Client: The target is an LXG domain-containing protein from Ligilactobacillus: MKKKADLGHYLQTITDILQATEDMGGNLNSYFDLANGVATDKKELSADQYAQIQESFSQGIEVYQQNMAKLEKISAPVAIIGPHKQLVKAYRDFVAGCEKMHASIDYSGQKIDGPAFKESEQEQSDAMDHVNAHIGRIMQRVG

The starting nanobody, numbered sequentially rather than by an antibody scheme, is: QVQLVESGGGLVQPGRSLRLSCAASGYDISLVIMAWYRQAPGKQRELVASINFYGSTDYADSVKGRFTISRDNGKNTVYLQMNSLKPEDTAVYYCNVENSDYWGQGTQVTVSS

Backbone model:
């Protein structure tokens, strides 16, 4: 089968992935706030609240992993293959940060490693800063 | 090209309010930790407020309850609503991606009788 790298389709796909990433982040806001309250203010949460955070963070990571798989499979136009590979690596680093945040929470023990939780938050942001930069390089080359 | 443009500063009397804006182009501010910093003459730049990927906010103790950070993802803009301003709030205010080197020109806020 011939696959034709189409810049319009490529850019639309990248835009849709970033929108889905942003939307899921917003959906996790209340669960992040609960976990952050434990990590920074030593608040206590119920077993049911820990279960809700666990389910929601797991669902978020699954969505991000699906986005990563889409990025790994899409055909990039020849002119931007390099920046595209860097974009994929940055997105993978974002997913790893999310997995680290999830792992910083001992759900059954009802404890959060506060320093690890906050470090993973920064790692997510740093990775997405790199995603932004590589998108900028892509746009510069195609413009 | 990434651009962060602060605006909304000015000279105001104590007790008044200002709203600062940080408009971004070439950069999706919703995906990162965005922050407002300020620097008064002769002092180090200090973190004032931040908003993260999840929409969660954090504030320096000196401004908590008076300042509110928010964002409008549709306009790719971050705001700082500053209420009950005090002379101690006088500074150049900058928006930035936390732990990055992206700095705008800043906007001057002067609170004086």
């Amino acid at each position: 089968m011939k696959k034709k790298a189409d810049l319009g389709h490529y850019l639309q796909t990248i835009t849709d992935i970033l929108q889905a990433t942003e939307d899921m982040g917003g959906n996790l806001n209340s669960y992040f706030d609960l976990a952050n309250g434990v990590a920074t203010d030593k608040k206590e949460l119920s077993a049911d609240q820990y279960a809700q955070i666990q389910e929601s963070f797991s669902q978020g990571i699954e969505v991000y992993q699906q986005n990563m798989a889409k990025l790994e499979k899409i055909s990039a136009p020849v002119a931007i293959i390099g920046p595209h590979k860097q974009l994929v690596k940055a997105y993978r680093d974002f997913v790893a940060g999310c997995e680290k945040m999830h792992a910083s929470i001992d759900y059954s023990g009802q404890k959060i490693d506060g320093p690890a939780f906050k470090e993973s938050e920064q790692e997510q942001s740093d990775a997405m800063d790199h995603v932004n930069a590589h998108i900028g390089r892509i746009m510069q080359r195609v413009g | 090209q990434v651009q962060l443009v602060e605006s909304g500063g000015g000279l105001v009397q104590p007790g008044r309010s200002l709203r600062l804006s940080c408009a971004a182009s070439g950069y999706d501010i919703s995906l990162v930790i965005m922050a407002w910093y300020r620097q008064a003459p002769g002092k180090q730049r200090e973190l004032v407020a931040s908003i993260n990927f999840y929409g969660s906010t954090d504030y320096a103790d000196s401004v908590k309850g008076r300042f509110t950070i928010s964002r409008d993802n549709g306009k790719n803009t971050v705001y700082l609503q500053m209420n009950s301003l005090k002379p101690e709030d006088t500074a150049v205010y900058y928006c930035n991606v936390e732990n990055s080197d992206y700095w705008g020109q800043g906007t001057q806020v002067t609170v004086s009788s």

Consultant: Every structure and binding outcome here is predicted, not measured.

Client: What do Y27Q and E98S do to the nanobody?

Consultant: Predicted binding is greatly reduced. Tyr27, in CDR1, hydrogen-bonds to target Asp129 and lies against target Asn132, while Glu98 in CDR3 only grazes the surface. The candidate has no reliable placement, so its new contacts are unknown. Losing the ring is the likelier cause, though neither substitution is isolated.

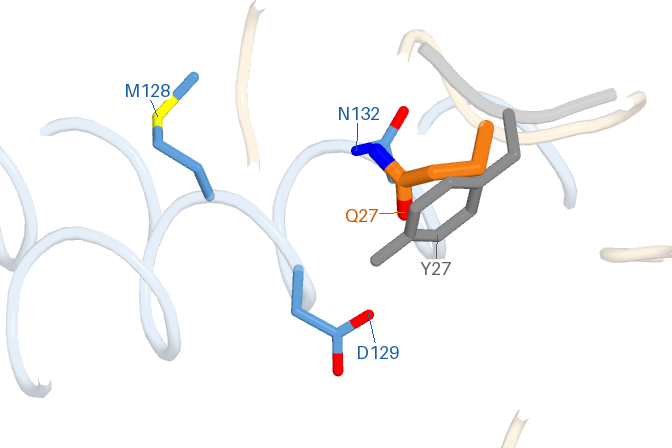
Y27Q on the earlier pose near target Asp129 and Asn132, with the old side chain gray, the new one orange and target residues blue. Throughout, dashed lines are the polar contacts of just the one model drawn; the text counts only contacts that most of the models share.

Client: How about L31Y, V32T and V97N?

Consultant: That candidate is far less likely to bind, by the model. The binder's Leu31 and Val32 both touch target Met128, while its Val97 is peripheral. Extra bulk at 31 and a hydroxyl at 32 may disturb that nonpolar contact.

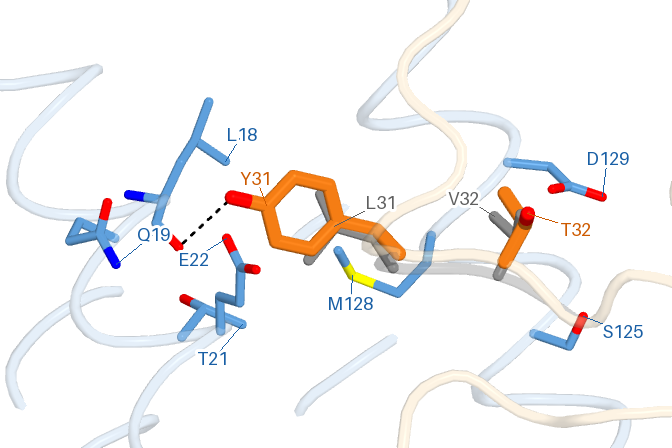
L31Y and V32T near target Glu22, Met128 and Asp129.

Client: And F53I alone?

Consultant: It is predicted to be severely damaging. Phe53, in CDR2, nestles against target Thr21, Gly25, Tyr64 and Phe94. Isoleucine is also hydrophobic but yields no dependable complex, suggesting that this patch needs the reach and flat face of a ring.

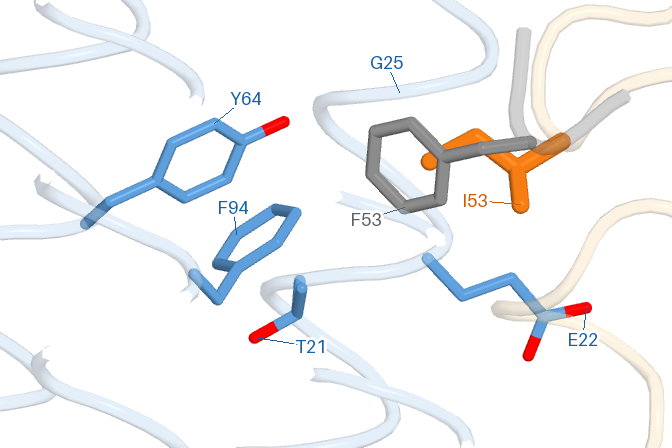
F53I on the earlier pose near target Thr21, Gly25, Tyr64 and Phe94.

Client: What happens with S30H and Y54D?

Consultant: Predicted binding falls steeply. The binder's Ser30 hydrogen-bonds to target Glu22. Its Tyr54 covers target Gly25, Leu28, Phe32 and Met101 and hydrogen-bonds to target Gln124. Aspartate would put a charge on that largely nonpolar surface, and histidine may fit poorly where serine sits. Either could be responsible.

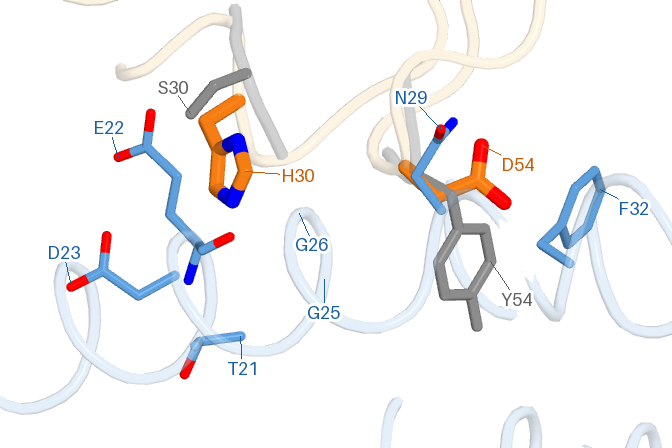
Y54D and S30H on the earlier pose near target Glu22, Gly25 and Phe32.

Client: What about Y27R?

Consultant: The model makes binding much less likely. Arginine might seem a natural partner for target Asp129, yet no credible pose emerges. Opposite charge apparently cannot replace tyrosine's combination of a hydrogen bond and ring packing.

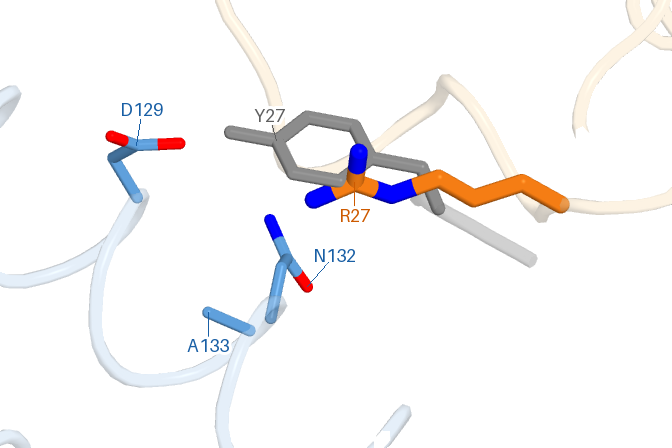
Y27R near target Asp129, Asn132 and Ala133.

Client: How does L31P fare?

Consultant: It is predicted to be highly damaging. The binder's Leu31 spans target Glu22 and Met128. Proline has less reach and restricts the backbone, so it may both give up that packing and distort CDR1.

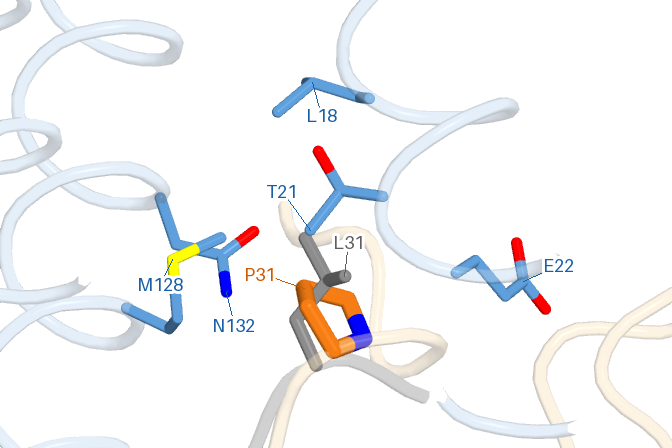
L31P on the earlier pose near target Glu22 and Met128.

Client: And Y27H with N52Q?

Consultant: Predicted binding is sharply reduced. Histidine keeps a ring but may not reach target Asp129 as tyrosine does. The binder's Asn52 touches target Phe32 and hydrogen-bonds to target Glu121, an arrangement that the longer glutamine could upset. The two effects cannot be separated.

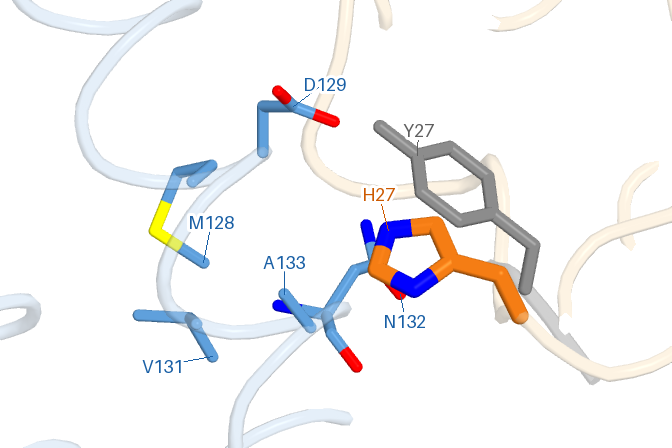
Y27H on the earlier pose near target Asp129 and Asn132.

Client: What does N99W do?

Consultant: It leaves the nanobody far less likely to bind, by the model. Asn99, in CDR3, rests against target Gln122. Tryptophan is probably too bulky for this polar stretch of helix.

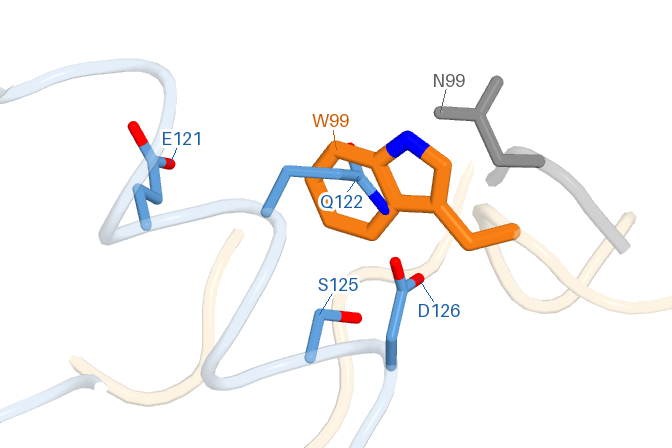
N99W on the earlier pose near target Gln122, Ser125 and Asp126.

Client: How about Y54S and Y102K?

Consultant: The pair is predicted to be very damaging. Serine keeps a hydroxyl, but lacks the ring that carries it toward target Gln124 and covers target Leu28 and Phe32. The binder's Tyr102 merely brushes target Asp129, so position 54 is the stronger suspect.

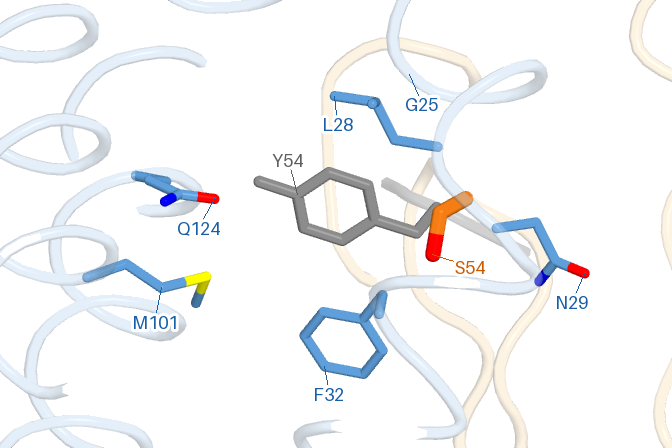
Y54S on the earlier pose near target Leu28, Phe32, Met101 and Gln124.

Client: What comes of D28F, V32A and G55N?

Consultant: Predicted binding is improved, and this candidate replaces the starting design as the incumbent. The binder's Asp28 sits near target Glu22, another negative charge. Phenylalanine removes that pairing, adds packing with target Leu18 and Ile135, and keeps the backbone hydrogen bond to target Asn132. The new Asn55 gains a backbone hydrogen bond to target Asn29.

Meanwhile, alanine gives up valine's contacts with target Met128 and Asp129, and the binder's Tyr27, Leu31 and Ile33 each lose some packing. Relief of repulsion may outweigh those losses, but no single substitution can take the credit.

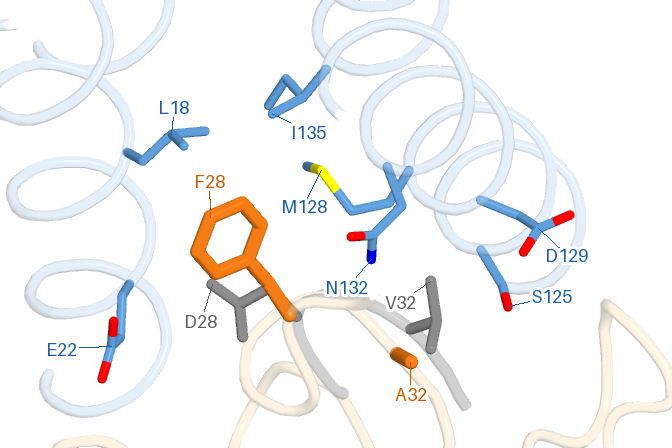
D28F and V32A near target Leu18, Glu22, Met128 and Ile135.

Client: What does F28I do on that background?

Consultant: It is predicted to be advantageous, so the incumbent now carries Ile28, Ala32 and Asn55. The backbone bond to target Asn132 stays, while the packing with target Leu18 and Ile135 goes. The contacts don't explain the gain, though they suggest that this packing is dispensable.

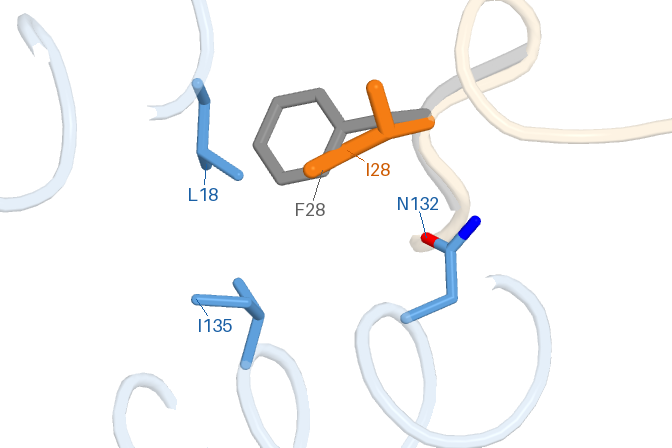
F28I near target Leu18, Asn132 and Ile135.

Client: And I28L, N55G and N99G together?

Consultant: Predicted binding is essentially unchanged, and the incumbent stays. The binder's Leu28 and Gly55 keep the backbone bonds to target Asn132 and Asn29, respectively. Glycine at 99 drops a hydrogen bond that the incumbent makes to target Ser125. Elsewhere, framework Asn73 lets go of target Glu22, and the binder's Tyr54 loses packing with target Gln124. These losses seem affordable in this combination.

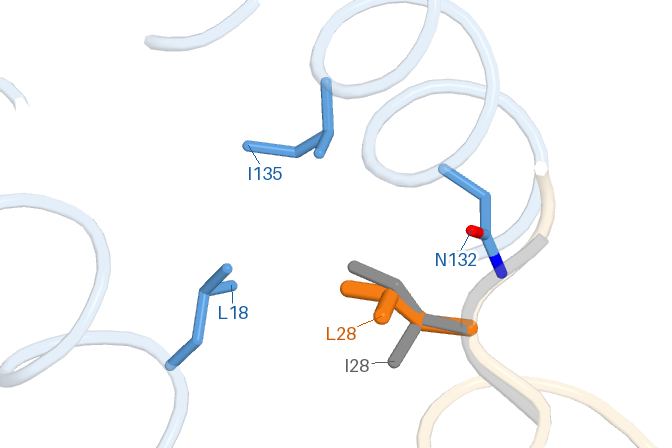
I28L near target Leu18, Asn132 and Ile135.

Client: What about I28D, F53Q and N99G?

Consultant: By the model, this candidate is much less likely to bind. Aspartate would restore the negative charge near target Glu22, and glutamine would offer target Tyr64 and Phe94 a polar amide instead of a ring. Since N99G is tolerated in the previous combination, the other two substitutions are likelier causes.

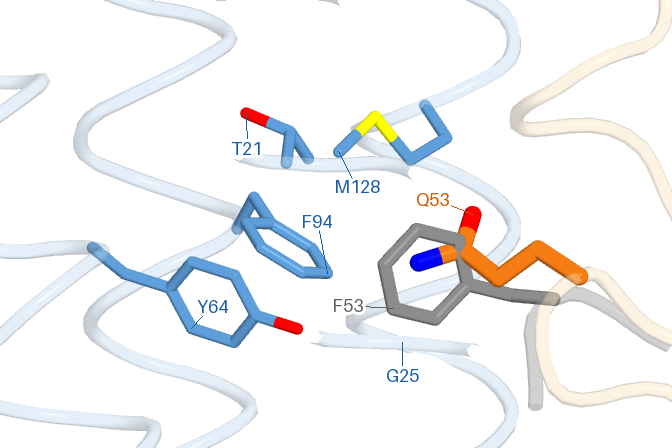
F53Q on the earlier pose near target Thr21, Tyr64 and Phe94.

Client: How does Y54D fare by itself?

Consultant: Predicted binding is drastically reduced. The incumbent's Tyr54 lies across target Gly25, Leu28 and Phe32 and hydrogen-bonds to target Gln124; with aspartate, no trustworthy pose remains. This substitution suffices without S30H, probably because it removes broad packing and would bury a charge.

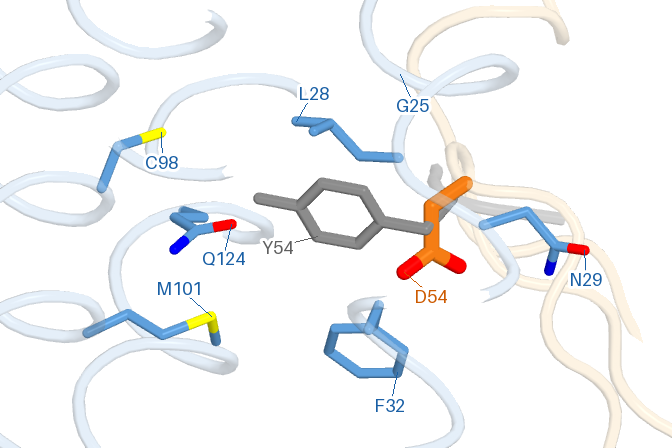
Y54D on the earlier pose near target Leu28, Phe32 and Gln124.

Client: And Y27N, S56Y and N99T?

Consultant: Together they are predicted to be severely damaging. Each replaces a hydrogen-bonding residue: the binder's Tyr27, Ser56 and Asn99 pair with target Asp129, Asp33 and Ser125, respectively. Losing Tyr27 fits the earlier results, but tyrosine at 56 could also crowd target Phe32.

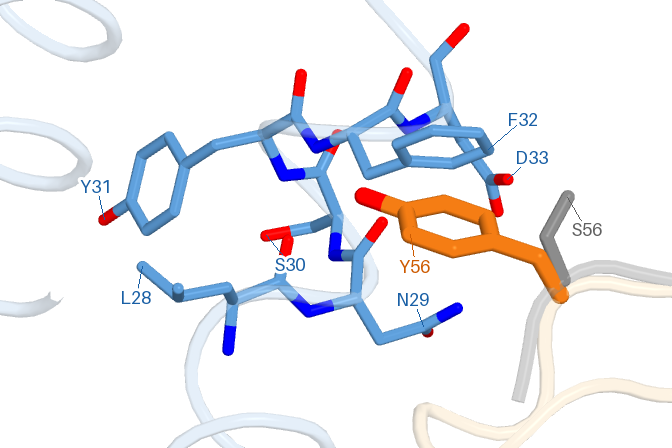
S56Y on the earlier pose near target Asn29, Phe32 and Asp33.

Client: What do A32V and S100T do?

Consultant: This candidate is more likely to bind, by the model, and becomes the incumbent. Neither old residue holds a consistent contact, whereas the restored Val32 meets target Met128 and the new Thr100 meets target Asp129. The binder's Tyr27, Leu31 and Ile33 recover their lost packing, although its Asn55 loses the bond to target Asn29. The added methyl groups plausibly fill small gaps, but their separate contributions are unknown.

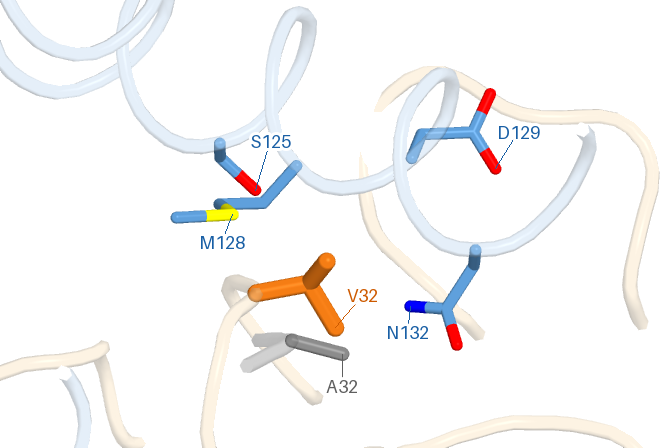
A32V near target Ser125, Met128 and Asp129.

Client: How about N52L?

Consultant: Predicted binding drops greatly. The binder's Asn52 hydrogen-bonds to target Glu121. Leucine is similar in size but its side chain cannot donate that bond, so it probably leaves the carboxylate facing a nonpolar group.

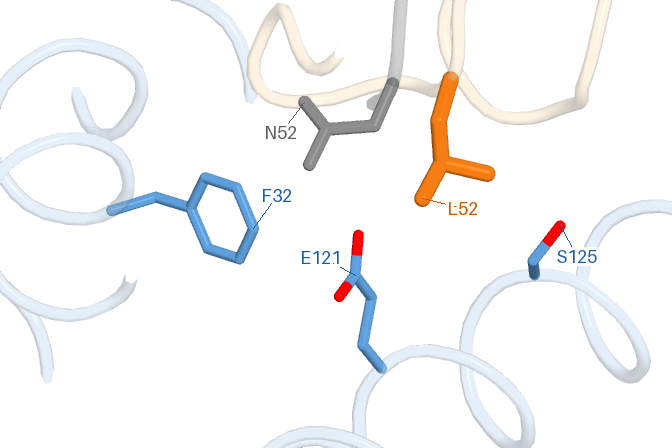
N52L near target Phe32, Glu121 and Ser125.

Client: Which design comes out best overall?

Consultant: The incumbent, which differs from the start by D28I, G55N and S100T. It has a confidently modelled interface and is predicted to be far more likely to bind: QVQLVESGGGLVQPGRSLRLSCAASGYIISLVIMAWYRQAPGKQRELVASINFYNSTDYADSVKGRFTISRDNGKNTVYLQMNSLKPEDTAVYYCNVENTDYWGQGTQVTVSS

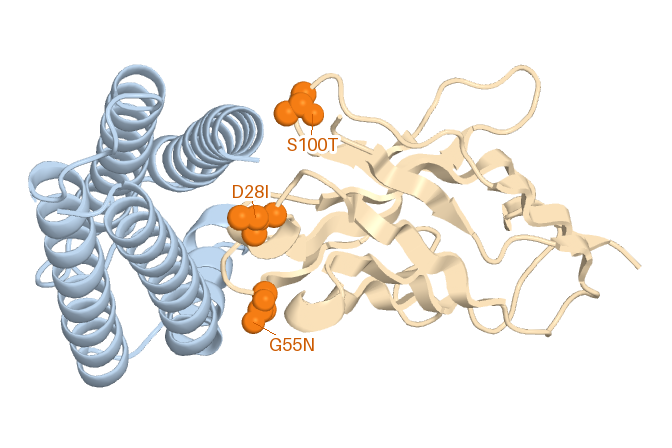
The final complex, with the target pale blue, the binder pale orange and the side chains that differ from the start as orange spheres.

Client: So what does this target want from a binder?

Consultant: The predictions favor three aromatic anchors on the binder: Tyr27 against target Asp129 and Asn132, Phe53 against target Tyr64 and Phe94, and Tyr54 across target Leu28 and Phe32 with a hydrogen bond to target Gln124.

Around them, they favor aliphatic side chains at 31 and 32 against target Met128, and asparagine at 52 for target Glu121. Serines at 30 and 56 bond to target Glu22 and Asp33, and threonine at 100 adds packing, though none of these three is tested alone. Position 28 does best with isoleucine, or perhaps leucine, while 55 appears more permissive.

The predictions argue against replacing the anchor rings, and against proline at 31, leucine at 52 and tryptophan at 99. An acidic residue at 28, close to target Glu22, is probably also best avoided.